The binder covers a surface of the bacterial addiction module toxin RelE made of a helix near the N-terminus, a helix near the C-terminus and a short stretch of strand. Nonpolar side chains form a patch in the middle, with charged ones around it.

Target sequence: MKRMQTVAETPTFARQVEKLLDEESKQELIEFLAENPLAGDEIPETGGVRKLRFAVPGRGKRGGARVIYYYLDDEIPLYALLIYPKNAKTDLTSDEKKAVRKLVRQLKEERKARK

The binder is a nanobody, which starts as: EVQLLESGGGLVQAGDSLRLSCAASGRTSSIYAMGWFRQAPGKEREFVAAIIVSTDDTYYADSVKGRFTISRDNAKNTVYLQMNSLKPEDTAIYYCAADTEVDILRLFDPEGYAYWGQGTQVTVSS

Folding the sequences together gives this model.
């Protein structure tokens, strides 16, 4: 039986994904992340945040999406942080990485507080 | 029911400085962050700078970092954008925005801000 990671959504991800994916595609993405938490490439200087390319059905070659998420281990949920159209931006800016690092630090502190 | 009023726009020459102001009124105690966005003709609205009210932490677009400074006056619920070393590429309508939800990732997304000013024009001639 395959282990499934719990996936949590940030409020930002939840709003972005509603605009970009239909419900079936969103479910497919969440299940993929739950089954494959290490599939994305790590983004340097983010404290372990990963990026994953996800095909958006019906969008052609411009319909791909970039998914930004954080996975540490099985003791906390995988956090879906951001999703945006691939053609809208290529990489996180320095200050976007700064914001993501602060969020990751908070999640790590929350994990420690549970033990 | 937050109202935002920008001021300070104008016509300047490249290399000049300009300071924008944004005064917030209404239910200002609910504001988590305030930001500046800009929109050039034919382009989408883009992030410029943001400040988190409780911490005064600041965030900038790469294109303005080192030239622009966002700051806040606690007593007046006013946010400023000091724009130094202006370039023709900075020409745009500048919008003040306010966000009431505690989510640091929303700072960079114009659709994440609930309240908007009407904008002030900044024109930088060469």
């Amino acid at each position: 039986m395959k282990r499934m990671q719990t996936v949590a959504e940030t409020p930002t991800f939840a709003r972005q994904v509603e605009k970009l994916l239909d419900e079936e595609s969103k479910q497919e993405l969440i299940e993929f992340l739950a089954e494959n938490p290490l599939a994305g490439d790590e983004i340097p200087e983010t404290g372990g945040v990963r990026k994953l390319r996800f095909a958006v059905p019906g969008r052609g070659k411009r319909g791909g999406a970039r998914v930004i998420y954080y996975y540490l281990d099985d003791e906390i949920p995988l956090y879906a942080l951001l999703i945006y159209p691939k053609n809208a931006k290529t990489d996180l800016t320095s200050d976007e990485k700064k914001a993501v690092r602060k969020l990751v630090r908070q999640l790590k502190e929350e994990r420690k507080a549970r033990k | 029911e937050v109202q935002l009023l920008e001021s300070g726009g104008g016509l300047v020459q490249a290399g000049d400085s300009l300071r924008l102001s944004c005064a917030a009124s209404g239910r200002t105690s609910s504001i988590y962050a305030m930001g500046w966005f800009r929109q050039a003709p034919g382009k989408e609205r883009e992030f410029v700078a943001a400040i988190i009210v409780s911490t005064d932490d600041t965030y900038y677009a790469d294109s303005v970092k080192g030239r622009f400074t966002i700051s806040r006056d606690n007593a007046k619920n006013t946010v400023y954008l000091q724009m130094n070393s202006l370039k023709p590429e900075d020409t745009a309508i500048y919008y003040c925005a306010a966000d009431t939800e505690v989510d640091i990732l929303r700072l960079f997304d114009p659709e994440g801000y609930a309240y908007w000013g009407q904008g002030t024009q900044v024109t930088v001639s060469s």

Numbering runs sequentially along each chain and follows no antibody scheme. The binder's CDR2 loop and nearby framework lie along the C-terminal helix, while CDR3 reaches both helices and the strand. Every structure and outcome here is a computed view of the interface, not a laboratory measurement. Each trial modifies the working design, meaning the best one so far.

## Trial 1: D57R+Y59L+L105A

Once D57R+Y59L+L105A is introduced, the predicted interaction weakens greatly. The variant cannot be placed reliably on the target, so only the old contacts offer clues.

Binder Asp57 forms a salt bridge with target Lys102, which arginine would tend to repel. Binder Tyr59 rests against the C-terminal helix, and binder Leu105 reaches target Leu81, Leu82 and Leu103, a patch that alanine is probably too short to fill. Any of these changes could be costly, and none is kept.

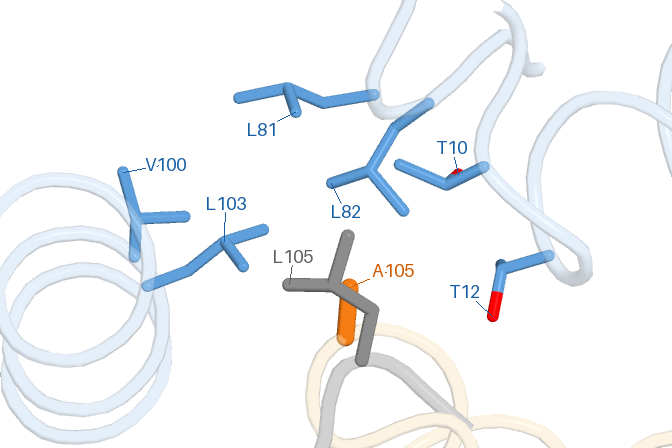
L105A, laid onto the earlier pose near target Leu81, Leu82, Val100 and Leu103, with the old side chain gray, the new one orange and target residues blue. Throughout, dashed lines are the polar contacts of just the one model drawn; the text goes by what most predictions agree on, which may be fewer bonds.

## Trial 2: T55D+I104V+E111D

The T55D+I104V+E111D variant shows improved predicted binding and becomes the working design.

Binder Thr55 has no lasting contact, whereas Asp55 pairs with the positive charge of target Lys102. The smaller binder Val104 still touches target Ala99 and Lys102, and binder Asp111 keeps the salt bridge to target Lys19 while also meeting Arg15. Elsewhere, binder Ile52, Asp57 and Leu105 gain contacts with target Lys102, Lys98 and Ala99, respectively. Better charge pairing plausibly helps, although no single change can take the credit.

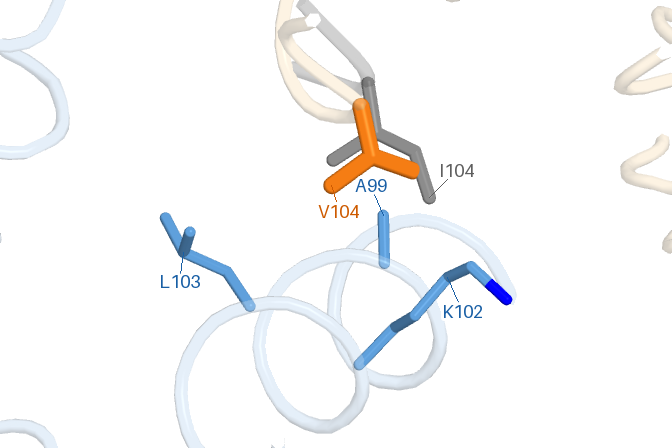
I104V beside target Ala99, Lys102 and Leu103.

## Trial 3: D103T+V104I+L105F

For D103T+V104I+L105F, the computed verdict is strongly detrimental.

Binder Asp103 hydrogen-bonds to both the backbone and side chain of target Thr12, which threonine only grazes. Binder Phe105 loses the leucine's contacts with target Thr12, Leu81, Ala99 and Leu103, suggesting that a rigid ring fits this patch poorly. Binder Ile104, which restores the starting residue, is a less likely culprit.

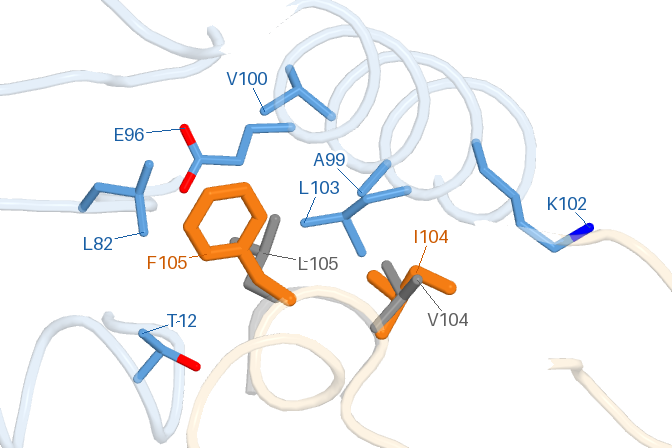
L105F and V104I near target Leu82, Glu96, Ala99, Val100 and Leu103.

## Trial 4: R106G

Once R106G is introduced, the modelled interaction strengthens greatly, and the change joins the working design.

Binder Arg106 makes a backbone hydrogen bond to target Thr12, but it also puts a positive charge close to target Arg15. Glycine keeps the bond and removes the charge, and binder Glu101 now forms a salt bridge with that target arginine. Relief of repulsion probably outweighs the contacts lost between binder Asp62 and target Ser94, and between binder Leu105 and target Thr12.

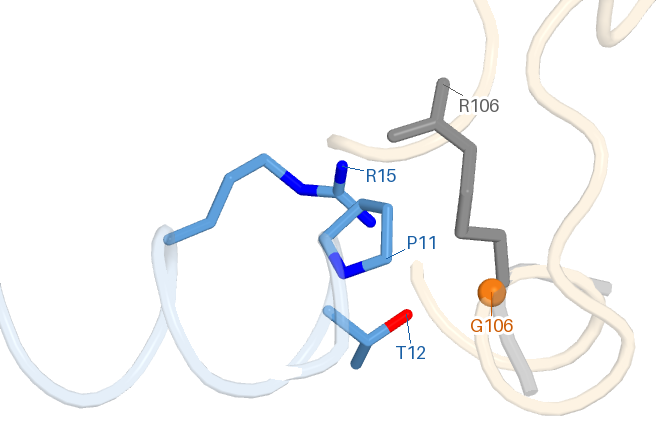
R106G beside target Pro11, Thr12 and Arg15.

## Trial 5: T58Q

The T58Q variant shows essentially unchanged predicted binding and is not adopted. Threonine and glutamine both hydrogen-bond to target Lys98 through the binder's backbone, which probably explains why the side chain makes little difference.

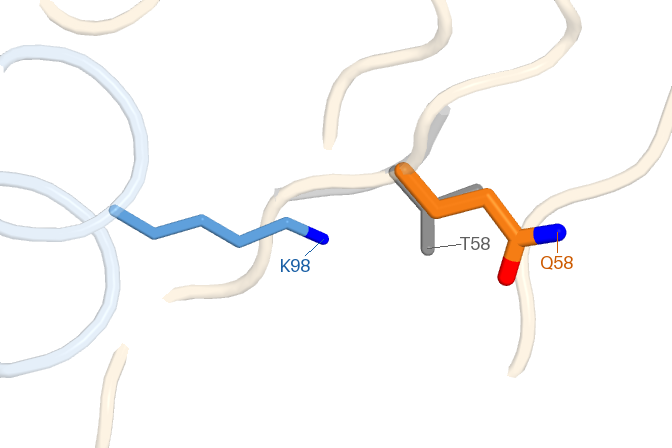
T58Q beside target Lys98.

## Trial 6: Y59A+F108W+D109G

The prediction for Y59A+F108W+D109G is strongly unfavorable.

Binder Tyr59 spreads across target Asp95, Lys98 and Ala99, while alanine holds no steady contact there. Binder Gly109 gives up the aspartate's salt bridge to target Arg15. Binder Trp108 touches the same residues as phenylalanine, so the shortened side chains are the more obvious suspects, though the larger ring may contribute.

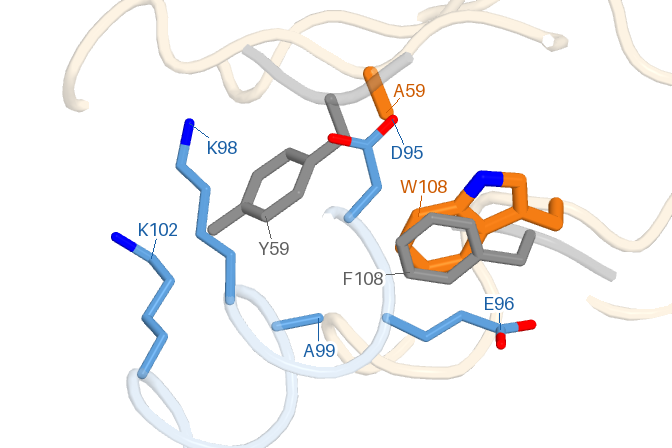
F108W and Y59A near target Asp95, Glu96, Lys98 and Ala99.

## Trial 7: G106L

With G106L in place, the predicted interaction weakens.

Leucine keeps the backbone bond to target Thr12 and adds packing against it, but binder Asp109 loses its salt bridge to target Arg15. Since leucine is uncharged, glycine's small size or backbone freedom may matter too, perhaps by letting its neighbors settle into place.

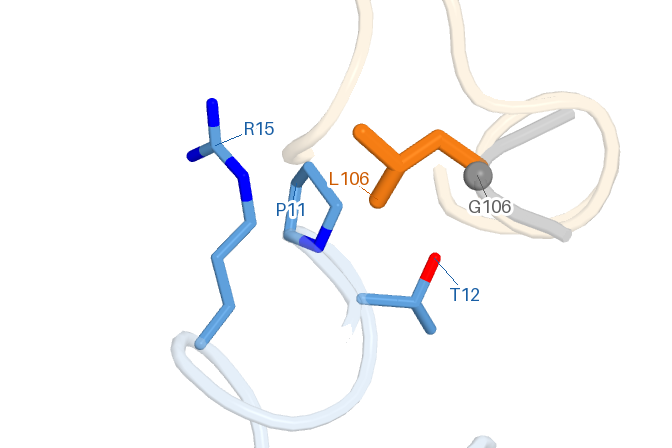
G106L beside target Pro11, Thr12 and Arg15.

## Trial 8: D57E+V104A+F108D

The D57E+V104A+F108D variant shows sharply reduced predicted binding, and its position on the target is too uncertain to read new contacts.

In the working design, binder Phe108 lies against target Asp95, Glu96 and Ala99, so aspartate would put an acid beside other acids. Alanine would offer target Ala99 and Leu103 less surface than binder Val104 does. Lengthening binder Asp57 might also disturb its pairing with target Lys98 and Lys102.

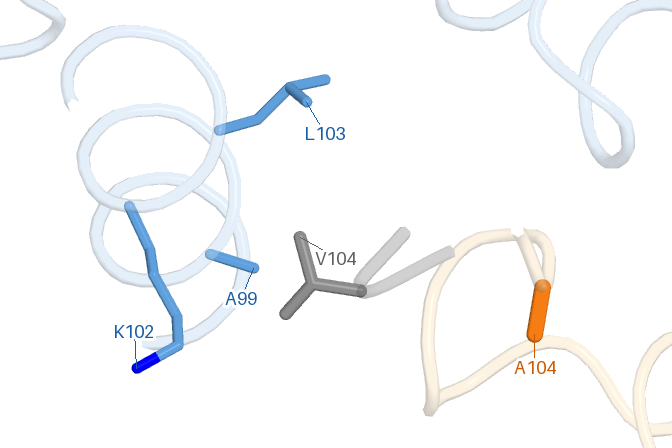
V104A, laid onto the earlier pose near target Ala99, Lys102 and Leu103.

## Trial 9: L105Y+D109H+G112E

For L105Y+D109H+G112E, the modelled effect is severely detrimental.

Like phenylalanine before it, binder Tyr105 loses touch with target Leu81, Ala99 and Leu103. Binder His109 drops the salt bridge to target Arg15, although binder Glu112 supplies a new one, and binder Gly106 loses its bond to target Thr12. The replacement charge pair apparently cannot make up for the disturbed fit.

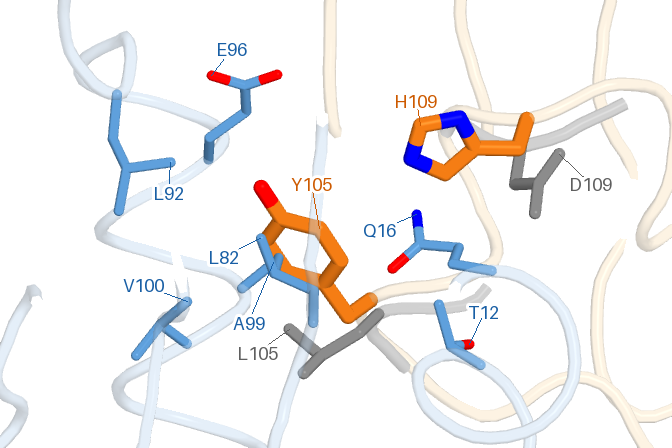
L105Y and D109H near target Gln16, Leu82, Glu96 and Val100.

## Trial 10: T58E+G106F+D109Y

Once T58E+G106F+D109Y is introduced, the computed interaction weakens.

Binder Glu58 preserves the backbone bond to target Lys98. Binder Phe106 adds packing against target Pro11, Thr12 and Arg15, while binder Tyr109 trades the salt bridge to target Arg15 for contact with Thr12 and Leu82. As in trial 7, added bulk comes with the loss of that bridge, a reminder that extra packing need not improve a design.

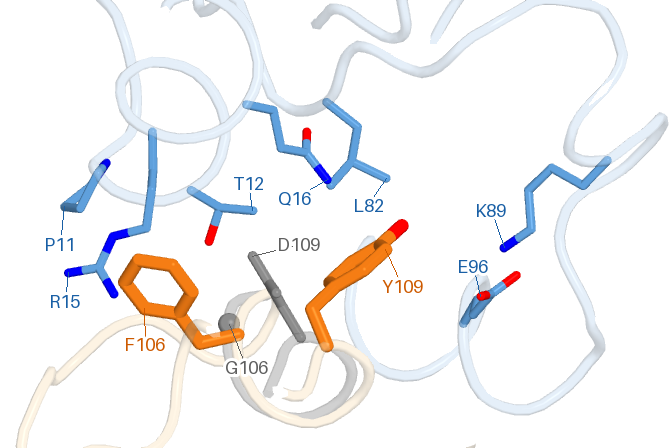
D109Y and G106F near target Pro11, Thr12, Arg15 and Leu82.

## Trial 11: M34V+E101I+G112A

The M34V+E101I+G112A variant shows about the same predicted binding, so the working design stands.

Binder position 34 has no stable target contact with either side chain, and position 112 still only brushes target Arg15. Binder Ile101 stays against target Pro11 but cannot form the salt bridge to Arg15. That particular bridge therefore seems dispensable, unless the other changes compensate.

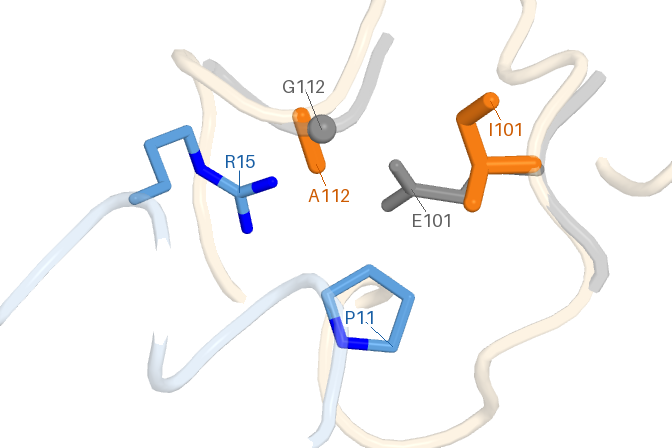
E101I and G112A beside target Pro11 and Arg15.

## Trial 12: V104F+F108H+G112W

The computed verdict on V104F+F108H+G112W is a large setback.

Binder Phe104 extends to target Lys102 and Gln106, and binder Trp112 leans on target Pro11 and Arg15. Binder His108, however, merely skims target Glu96, where phenylalanine covers Asp95, Glu96 and Ala99. Losing that cover is a plausible cause, as is crowding by the new rings.

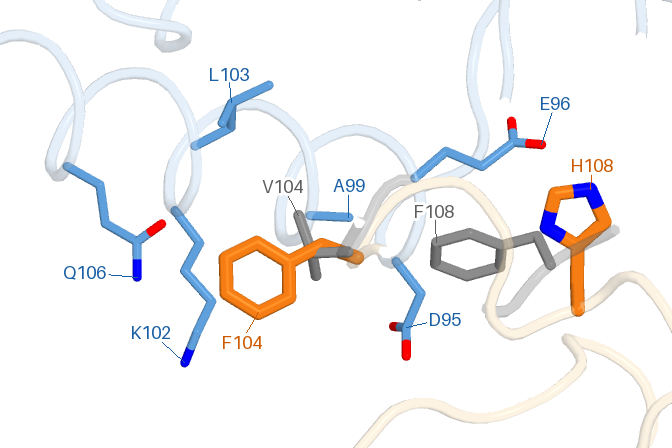
V104F and F108H near target Asp95, Glu96, Ala99, Leu103 and Gln106.

## Trial 13: D111Y

With D111Y in place, the predicted interaction persists almost unaltered, and the change is not kept.

Binder Asp111 makes a backbone hydrogen bond to target Arg15 and a salt bridge to Lys19. Tyrosine instead lies against that lysine. Either this packing compensates or the original contacts contribute little.

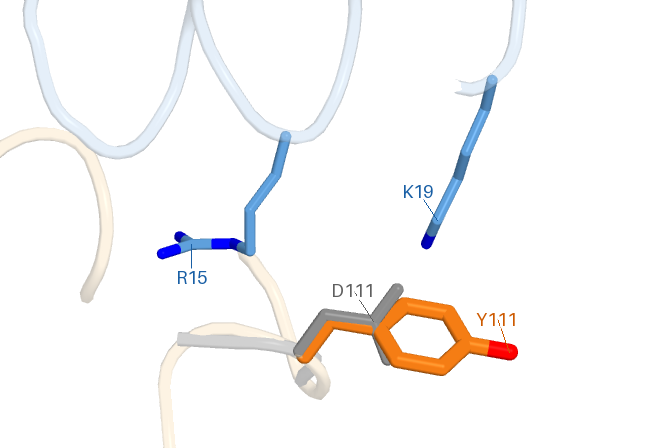
D111Y beside target Arg15 and Lys19.

## Trial 14: Y59H+V104D+G112F

The Y59H+V104D+G112F variant shows much weaker predicted binding.

Binder His59 retains the tyrosine's packing partners and adds a hydrogen bond to target Asp95, while binder Phe112 gains contact with the N-terminal helix. Binder Asp104 pairs with target Lys102 but abandons nonpolar Ala99 and Leu103, and binder Asp62 now sits near the like charge of target Asp95. The lost packing and new repulsion may outweigh the gains.

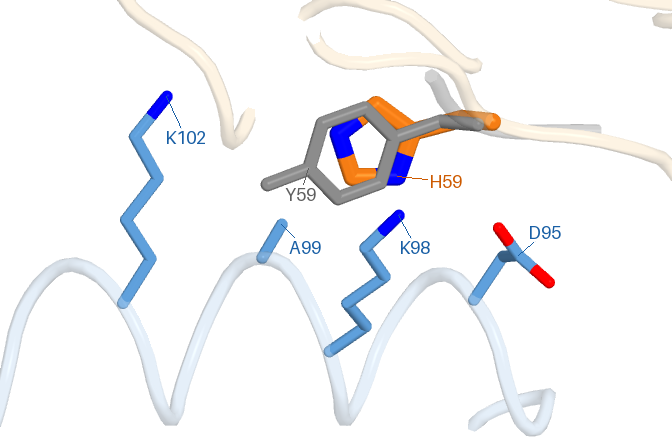
Y59H beside target Asp95, Lys98, Ala99 and Lys102.

## Trial 15: D55S+Y59W+G106D

For D55S+Y59W+G106D, the predicted effect is strongly detrimental.

Binder Ser55 loses the salt bridge to target Lys102, and binder Trp59 shifts its contact from target Asp95 to Lys102. Binder Asp57 also parts from target Lys98. Although binder Asp106 pairs with target Arg15, that gain seems insufficient to offset the disruption along CDR2, and replacing the glycine may carry its own cost.

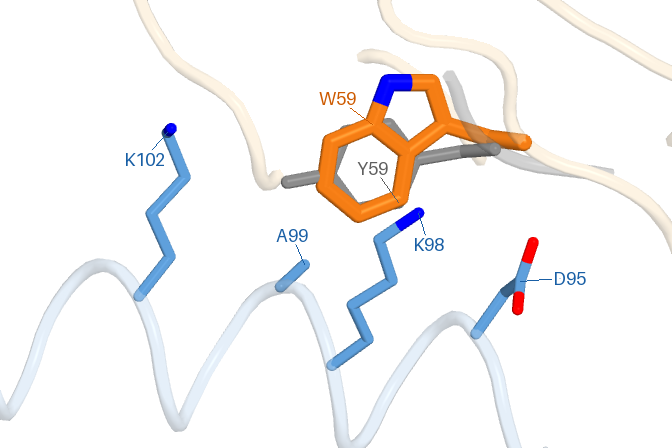
Y59W beside target Asp95, Lys98, Ala99 and Lys102.

## The resulting design

The best design is the one from trial 4. It carries T55D+I104V+R106G+E111D and is predicted to bind far better than the start, with a confidently modelled interface.

Final sequence: EVQLLESGGGLVQAGDSLRLSCAASGRTSSIYAMGWFRQAPGKEREFVAAIIVSDDDTYYADSVKGRFTISRDNAKNTVYLQMNSLKPEDTAIYYCAADTEVDVLGLFDPDGYAYWGQGTQVTVSS

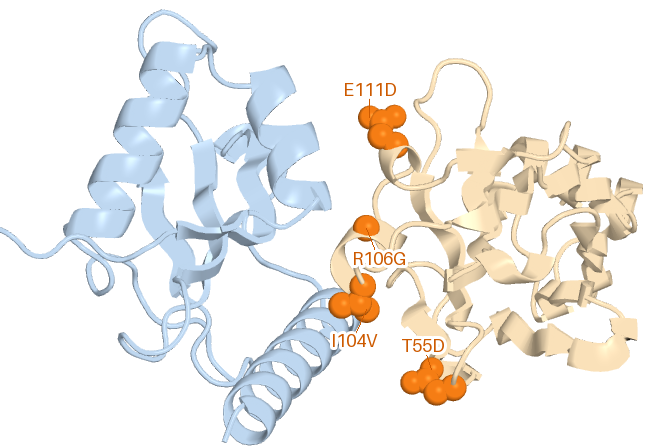
The whole final complex, with the target pale blue, the binder pale orange and side chains that differ from the start as orange spheres.

## What this target wants

At the center, the predictions favor closely fitted packing: binder Leu105 in the target's leucine-rich patch, a modest nonpolar side chain at binder position 104, and binder Tyr59 and Phe108 along the C-terminal helix. Variants with rings at 104 or 105, shortened side chains at these four positions, or polar residues at 104 or 108 fare badly, though always alongside other changes.

Around that center, they favor acids facing the target's positive charges, with binder Asp55 and Asp57 by the C-terminal helix's lysines and binder Asp109 by target Arg15. Binder Asp103, bonded to target Thr12, also looks worth preserving, while binder positions 58, 101 and 111 appear more tolerant.

The clearest evidence from single changes concerns binder position 106. There the predictions favor glycine, and argue against both bulk and a positive charge beside target Arg15.